# Fitting a minibinder to a greasy helix

How does a small, soluble protein grip a helix studded with methionine, leucine and phenylalanine? Such side chains offer plenty of surface to bury, but few polar groups to hold a partner in register. That was the problem posed by this site on a DUF2383 domain-containing protein from Bacillota.

The target: MNEDTRLLLKECDAGTKMAVDTIDQVLPSIHSSDFKNGLKKYRDAHVSFGDKLHALLSDGDEAAGDIGIMAKASARLMTGFRLMLDDSDKKIASMLTDGCNMGIKSIEKYLNQYTKASKEARKTAENIVRLEENMMEDLRPYL

The starting design, a helical minibinder of 78 residues: DRAEILAELEDWFPKIRELARIAGEDAYRRLRQQLRDVVEEVAELLEDEDASAEALREVFERGKRIIDRALEEARRRA

Predicted structure:
Amino acid sequence: MNEDTRLLLKECDAGTKMAVDTIDQVLPSIHSSDFKNGLKKYRDAHVSFGDKLHALLSDGDEAAGDIGIMAKASARLMTGFRLMLDDSDKKIASMLTDGCNMGIKSIEKYLNQYTKASKEARKTAENIVRLEENMMEDLRPYL
Amino acid sequence: DRAEILAELEDWFPKIRELARIAGEDAYRRLRQQLRDVVEEVAELLEDEDASAEALREVFERGKRIIDRALEEARRRA
Repeated sequence: MNEDTRLLLKECDAGTKMAVDTIDQVLPSIHSSDFKNGLKKYRDAHVSFGDKLHALLSDGDEAAGDIGIMAKASARLMTGFRLMLDDSDKKIASMLTDGCNMGIKSIEKYLNQYTKASKEARKTAENIVRLEENMMEDLRPYL
Repeated sequence: DRAEILAELEDWFPKIRELARIAGEDAYRRLRQQLRDVVEEVAELLEDEDASAEALREVFERGKRIIDRALEEARRRA
């Protein structure tokens, strides 16, 4: 596996792990059952992409896709504060939408940076972008 | 450094929880509004790898003062 492929897959894996963690953290606070059920489907979709990314990372690297212990800890802490200060479905939808936008921006940046990544890795990254776009569309009614 | 500030931020949770319990409804609502901007500033600085530790500490100390003053006042009135 060439270096660009490895780096693209690692960044995507880190992003899907962060998305799953954030969804898990906010899910108990959601009031609308339609919102909660829809979000569970997006959680499962992110897990499925994470499994695919892990399978494509053939060398079994332990650090593959990890965004760093400090960055993960700070993100989790700040999400906790945001929920403590405002746990409305509107606020949660806004937080998730911001996360989708950040994820799309990051993946597009990686696609421009890792130009030699394999066709399969680039397609997987593009499919994750589409997942985030679909998720933002489904979040719109709750904003 | 950032690790120390993250550890100190955890102390805010029990203090805010106590305020939710003992402060009047209007006082707690005002506290949440005041803290909303601080929490977002802290989050932005934590995400910015180039942000100085001094900038982060300044915002942290502002939030801490808001919480501690509100808690002191609420306990005095109880």

Nothing here was measured; every structure and binding effect was a computational prediction. Each mutant was built on the best design so far, the baseline, and compared with it.

## 1. L6->F/A43->I

The predicted binding call for L6->F/A43->I was a gain. On the binder's first helix, F6 kept leucine's contacts with target M70 and S74 and added L77. On the second, I43 reached beyond target M78 to F81 and R82. Larger nonpolar side chains plausibly filled space better, but the pose also shifted, and neither edit could claim the credit alone. Both entered the baseline.

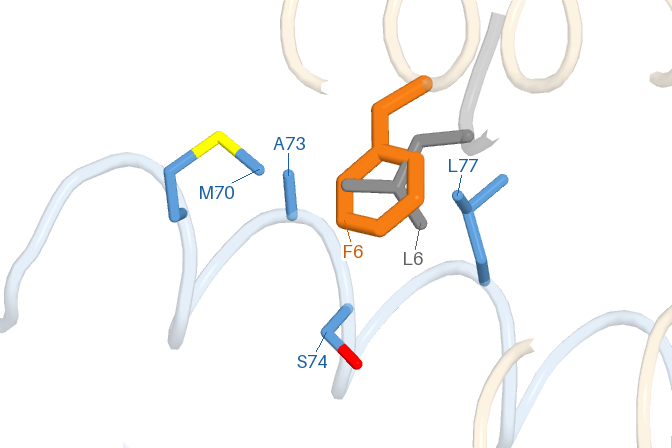
L6->F beside target M70, A73, S74 and L77, with the old side chain gray, the new one orange and target residues blue. Here and below, any dashes link polar atoms that lie close in one sampled model; the text counts only contacts that most of the models share.

## 2. F6->L/I43->L

Once F6->L/I43->L was made, the predicted interaction was about as strong as the baseline's. L6 lost target S74, while L43 kept isoleucine's partners, and binder R2 and A3 picked up target M70. Leucine seemed an adequate hydrophobic substitute in this pairing, but the baseline stayed.

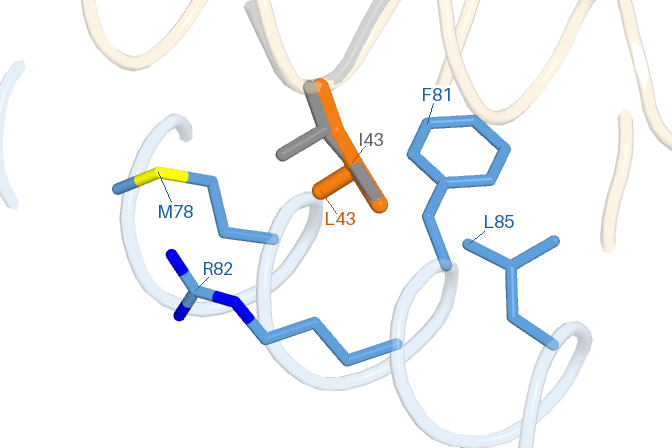
I43->L with target M78, F81, R82 and L85.

## 3. E40->L

E40->L was evaluated for binding, and the computed call was neutral. Both side chains lay against target L85 from the second helix, so glutamate's carbon stem may already have done the job. Binder R32 gained a salt bridge to target D87, to no net benefit, and the edit was dropped.

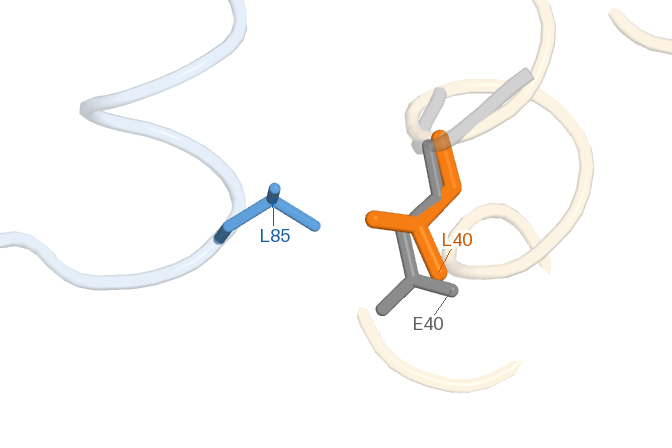
E40->L next to target L85.

## 4. F13->Y/R36->K

The predicted call for F13->Y/R36->K was a large loss, and the mutant could not be placed reliably on the target. F13, on the first helix, had nestled against target G80, F81 and M84, whereas R36 only grazed L85. A hydroxyl forced into that nonpolar patch was the likelier culprit, though it was not tested alone.

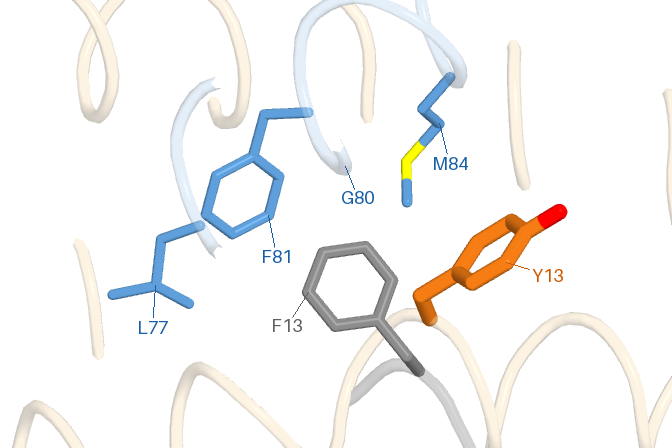
F13->Y laid onto the earlier design's pose, with target L77, G80, F81 and M84.

## 5. V39->S

With V39->S in place, the modelled interaction was strengthened. Serine, on the second helix, touched target F81 and L85 just as valine had. Elsewhere, binder E10 gained a salt bridge to target R76 and binder R32 a hydrogen bond to the target's L83 backbone, while binder F13 lost target M84. Perhaps the smaller side chain let the helices settle differently. S39 joined the baseline.

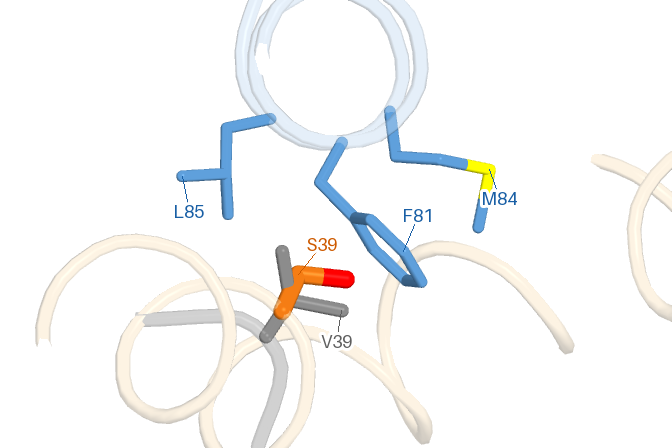
V39->S with target F81, M84 and L85.

## 6. F6->Q/L46->I

F6->Q/L46->I was evaluated next, and the predicted effect on binding was unfavorable. The F6 ring had by now spanned target M70, A73, S74 and L77; glutamine retained only L77. I46, on the second helix, kept leucine's contacts with target L77 and M78. That pointed toward lost coverage at position 6, and the baseline stood.

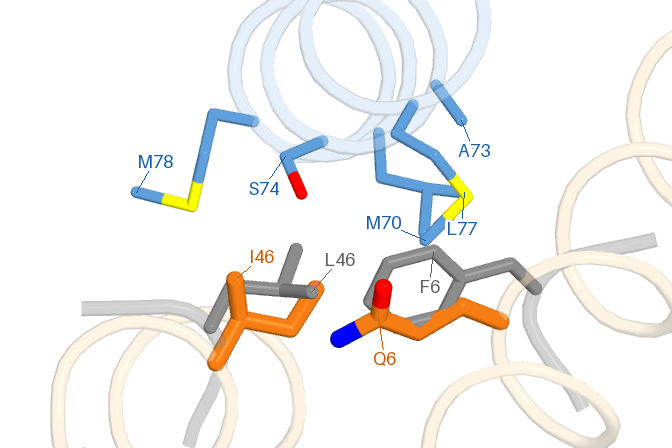
F6->Q/L46->I with target M70, A73, S74, L77 and M78.

## 7. W12->L/L56->Y

For W12->L/L56->Y, the computed binding call was a gain. Position 12, on the first helix, gave up its contact with target F81, and position 56, on the third, had no lasting target contact before or after. Those contacts did not explain the result. The effect may have been indirect, since binder E10, F13 and L46 gained target A73, M84 and S74, respectively. Both edits were carried forward.

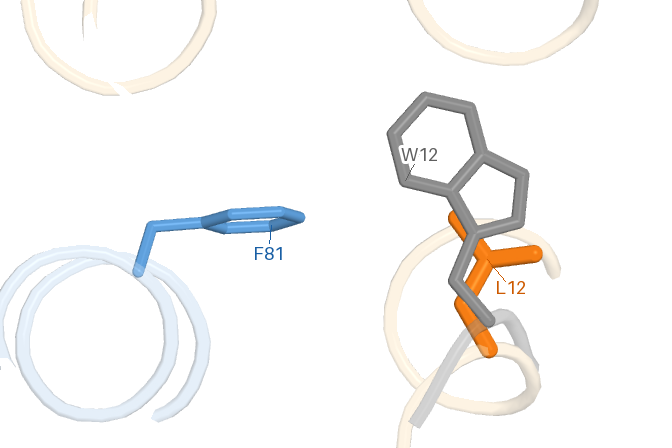
W12->L near target F81.

## 8. A3->K/I43->V

Once A3->K/I43->V was made, predicted binding stayed at the baseline's level. K3, near the start of the first helix, rested on target M70, which alanine had only brushed. V43 still reached target M78, F81 and R82, suggesting some latitude in size there. Neither edit was kept.

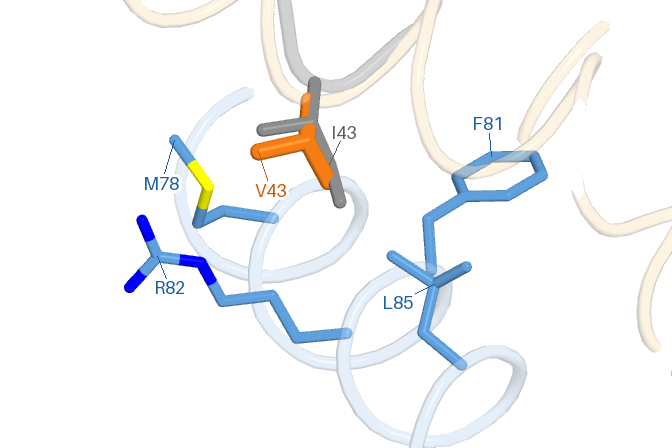
I43->V with target M78, F81, R82 and L85.

## 9. F6->K/R32->S

F6->K/R32->S was assessed, and the predicted call was strongly unfavorable, with no trustworthy bound arrangement. Lysine put a charge where the ring had covered target M70 and L77. On the second helix, serine was too short to reproduce R32's salt bridge to target D87 and probably its hydrogen bond to the M84 backbone. Either change could have been costly.

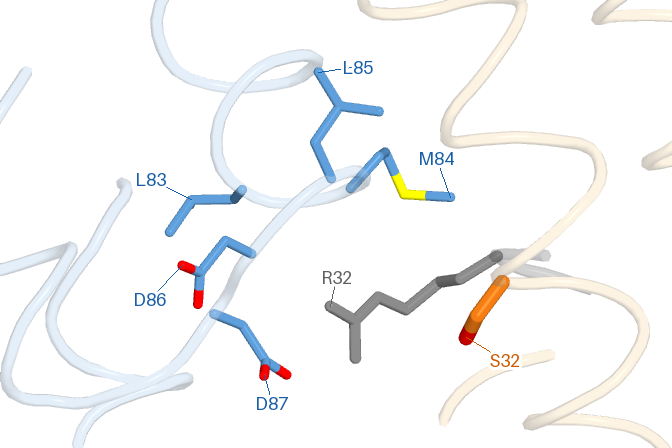
R32->S laid onto the earlier design's pose, with target L83, M84, L85, D86 and D87.

## 10. F6->L/L46->E

The computed call for F6->L/L46->E was a large loss, leaving the binder's placement uncertain. L6 had been tolerated in mutant 2, so suspicion fell on E46. It brought a carboxylate to where leucine had met target S74, L77 and M78, with no positive charge among them to compensate.

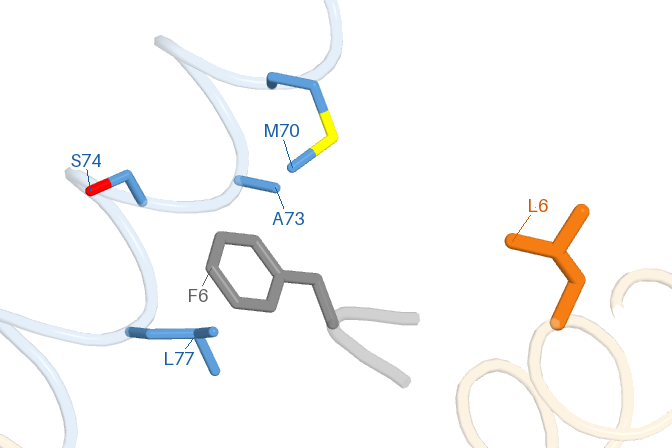
F6->L laid onto the earlier design's pose, with target M70, A73, S74 and L77.

## 11. F6->Q/S39->T

After F6->Q/S39->T, the predicted interaction was severely undermined, and no dependable complex emerged. Glutamine again displaced the ring covering target M70 through L77. Threonine restored a valine-like branch beside target F81 and L85, which may have compounded the damage, though its share was unknown.

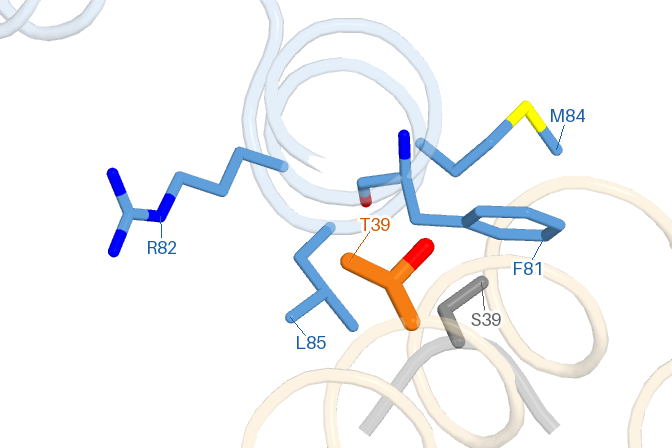
S39->T laid onto the earlier design's pose, with target F81, R82, M84 and L85.

## 12. F13->Y/V42->S

F13->Y/V42->S was evaluated, and the modelled effect on binding was sharply unfavorable, with the docking left in doubt. Both edits introduced hydroxyls where nonpolar side chains had met target F81, with V42 approaching from the second helix. Tyrosine at 13 had now appeared in two large losses, though always with another edit.

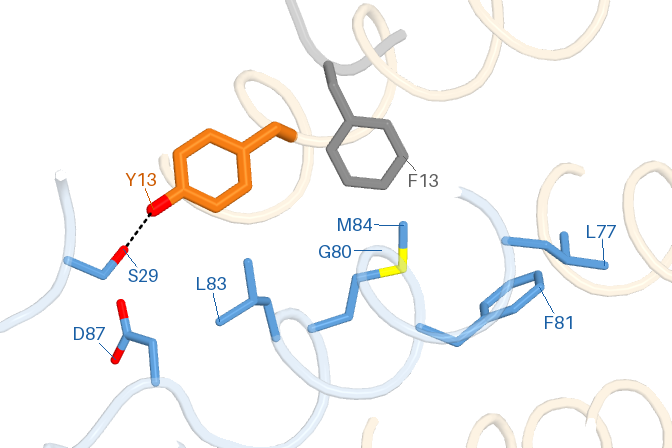
F13->Y with target S29, L77, G80, F81, L83, M84 and D87.

## 13. F13->L/I43->F

The predicted call for F13->L/I43->F was a steep loss, without a credible binding geometry. Both positions stayed hydrophobic, so shape was the likely issue. Leucine may have underfilled the space over target G80, or phenylalanine may have crowded target M78, F81 and R82.

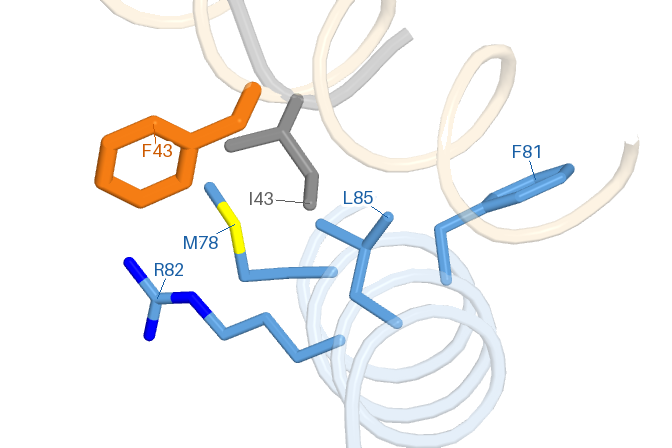
I43->F laid onto the earlier design's pose, with target M78, F81, R82 and L85.

## 14. L9->P/E47->K

Once L9->P/E47->K was made, the computed interaction was badly undermined, and the pose became unreliable. L9 had touched target L77 and F81 from within the first helix, where proline would break the backbone hydrogen bonding. On the second helix, lysine reversed the charge that had paired with target R82.

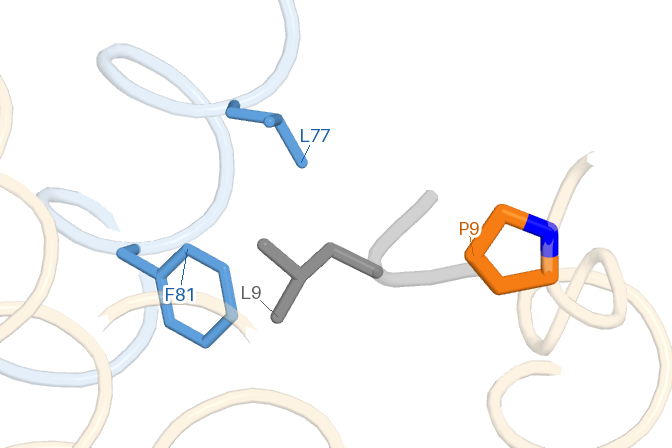
L9->P laid onto the earlier design's pose, with target L77 and F81.

## 15. E47->K

E47->K was evaluated alone, and the predicted call was neutral. The salt bridge to target R82 gave way to neighboring positive charges, while binder R32 gained a hydrogen bond to the target's L83 backbone and binder I43 reached target L85. The bridge therefore looked dispensable, implicating proline in the previous mutant. The baseline kept E47.

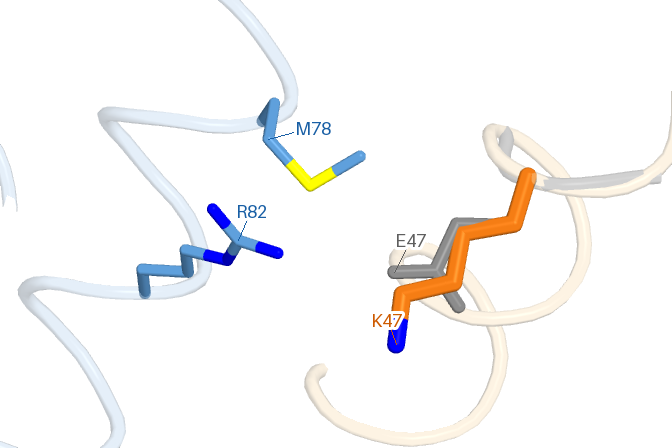
E47->K with target M78 and R82.

## 16. F6->Y/L9->R

For F6->Y/L9->R, the predicted call was a large loss, with no convincing fit to the target. Both original side chains had covered target L77, and L9 also met F81. Burying arginine's charge there seemed the harsher change, although tyrosine's hydroxyl could have contributed.

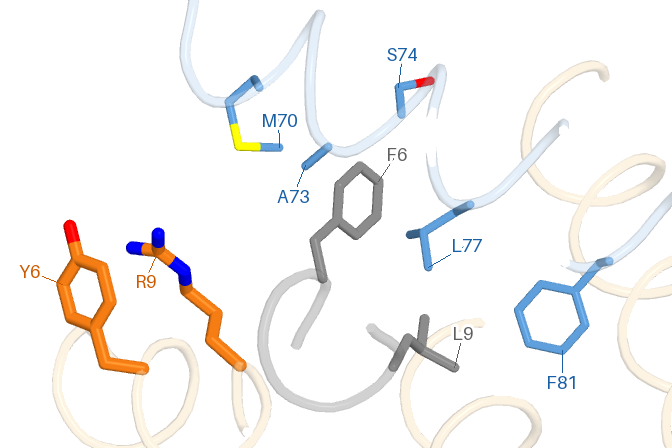
F6->Y/L9->R laid onto the earlier design's pose, with target M70, A73, S74, L77 and F81.

## 17. R2->K/L35->D

With R2->K/L35->D made, the modelled interaction was greatly weakened. K2, at the binder's tip, only skimmed target M70, and D35, on the second helix, only skimmed target M84; their predecessors had made firm contact. Binder E10 also lost target A73, and binder F13 lost target M84. A short, charged aspartate beside methionine was the more plausible cause, though unproven.

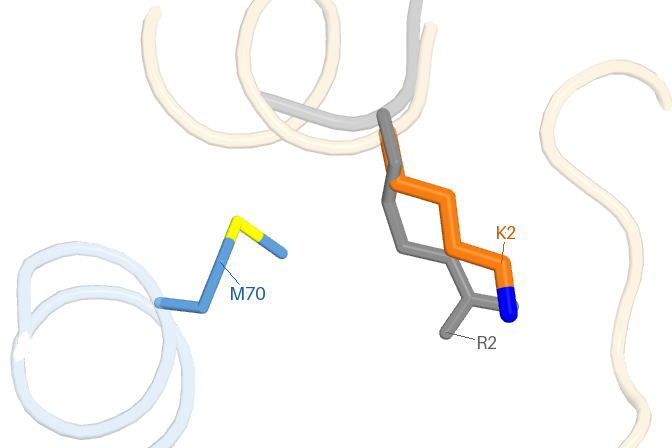
R2->K next to target M70.

## What the target asked for

The best design was mutant 7, carrying L6->F/W12->L/V39->S/A43->I/L56->Y. It was predicted to bind far better than the start, with a confidently modelled interface.

Its sequence: DRAEIFAELEDLFPKIRELARIAGEDAYRRLRQQLRDVSEEVIELLEDEDASAEAYREVFERGKRIIDRALEEARRRA

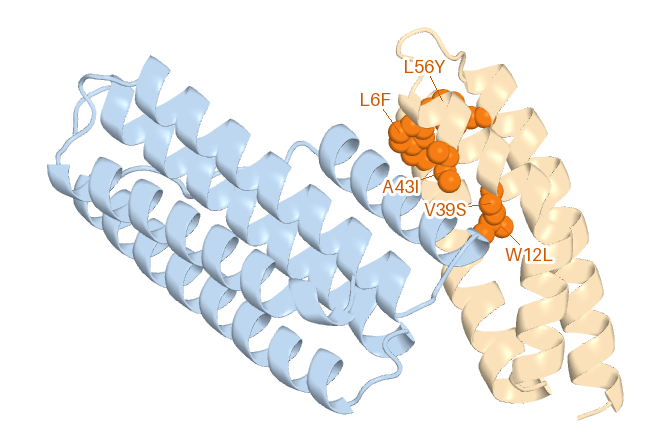
The whole final complex, with the target pale blue, the binder pale orange and side chains that differ from the start as orange spheres.

The predictions favored two binder helices laying a nonpolar surface along target M70, L77, M78, F81, M84 and L85. On the first helix, that meant phenylalanine or possibly leucine at 6, leucine at 9 and phenylalanine at 13. On the second, it meant L35, V42 and L46, with a medium-sized aliphatic residue at 43. Most of these preferences were inferred from paired edits. The clearest single lesson was at 39, where little serine beat valine despite its greasy neighbors.

Around the edge, binder E10 paired with target R76 and binder R32 with target D87, though neither was tested alone, while positions 40 and 47 tolerated substitution. The predictions argued against charges at 6, 9, 35 or 46, glutamine at 6, hydroxyls at 13 or 42, proline within the first helix, and moving the aromatic bulk from 13 to 43.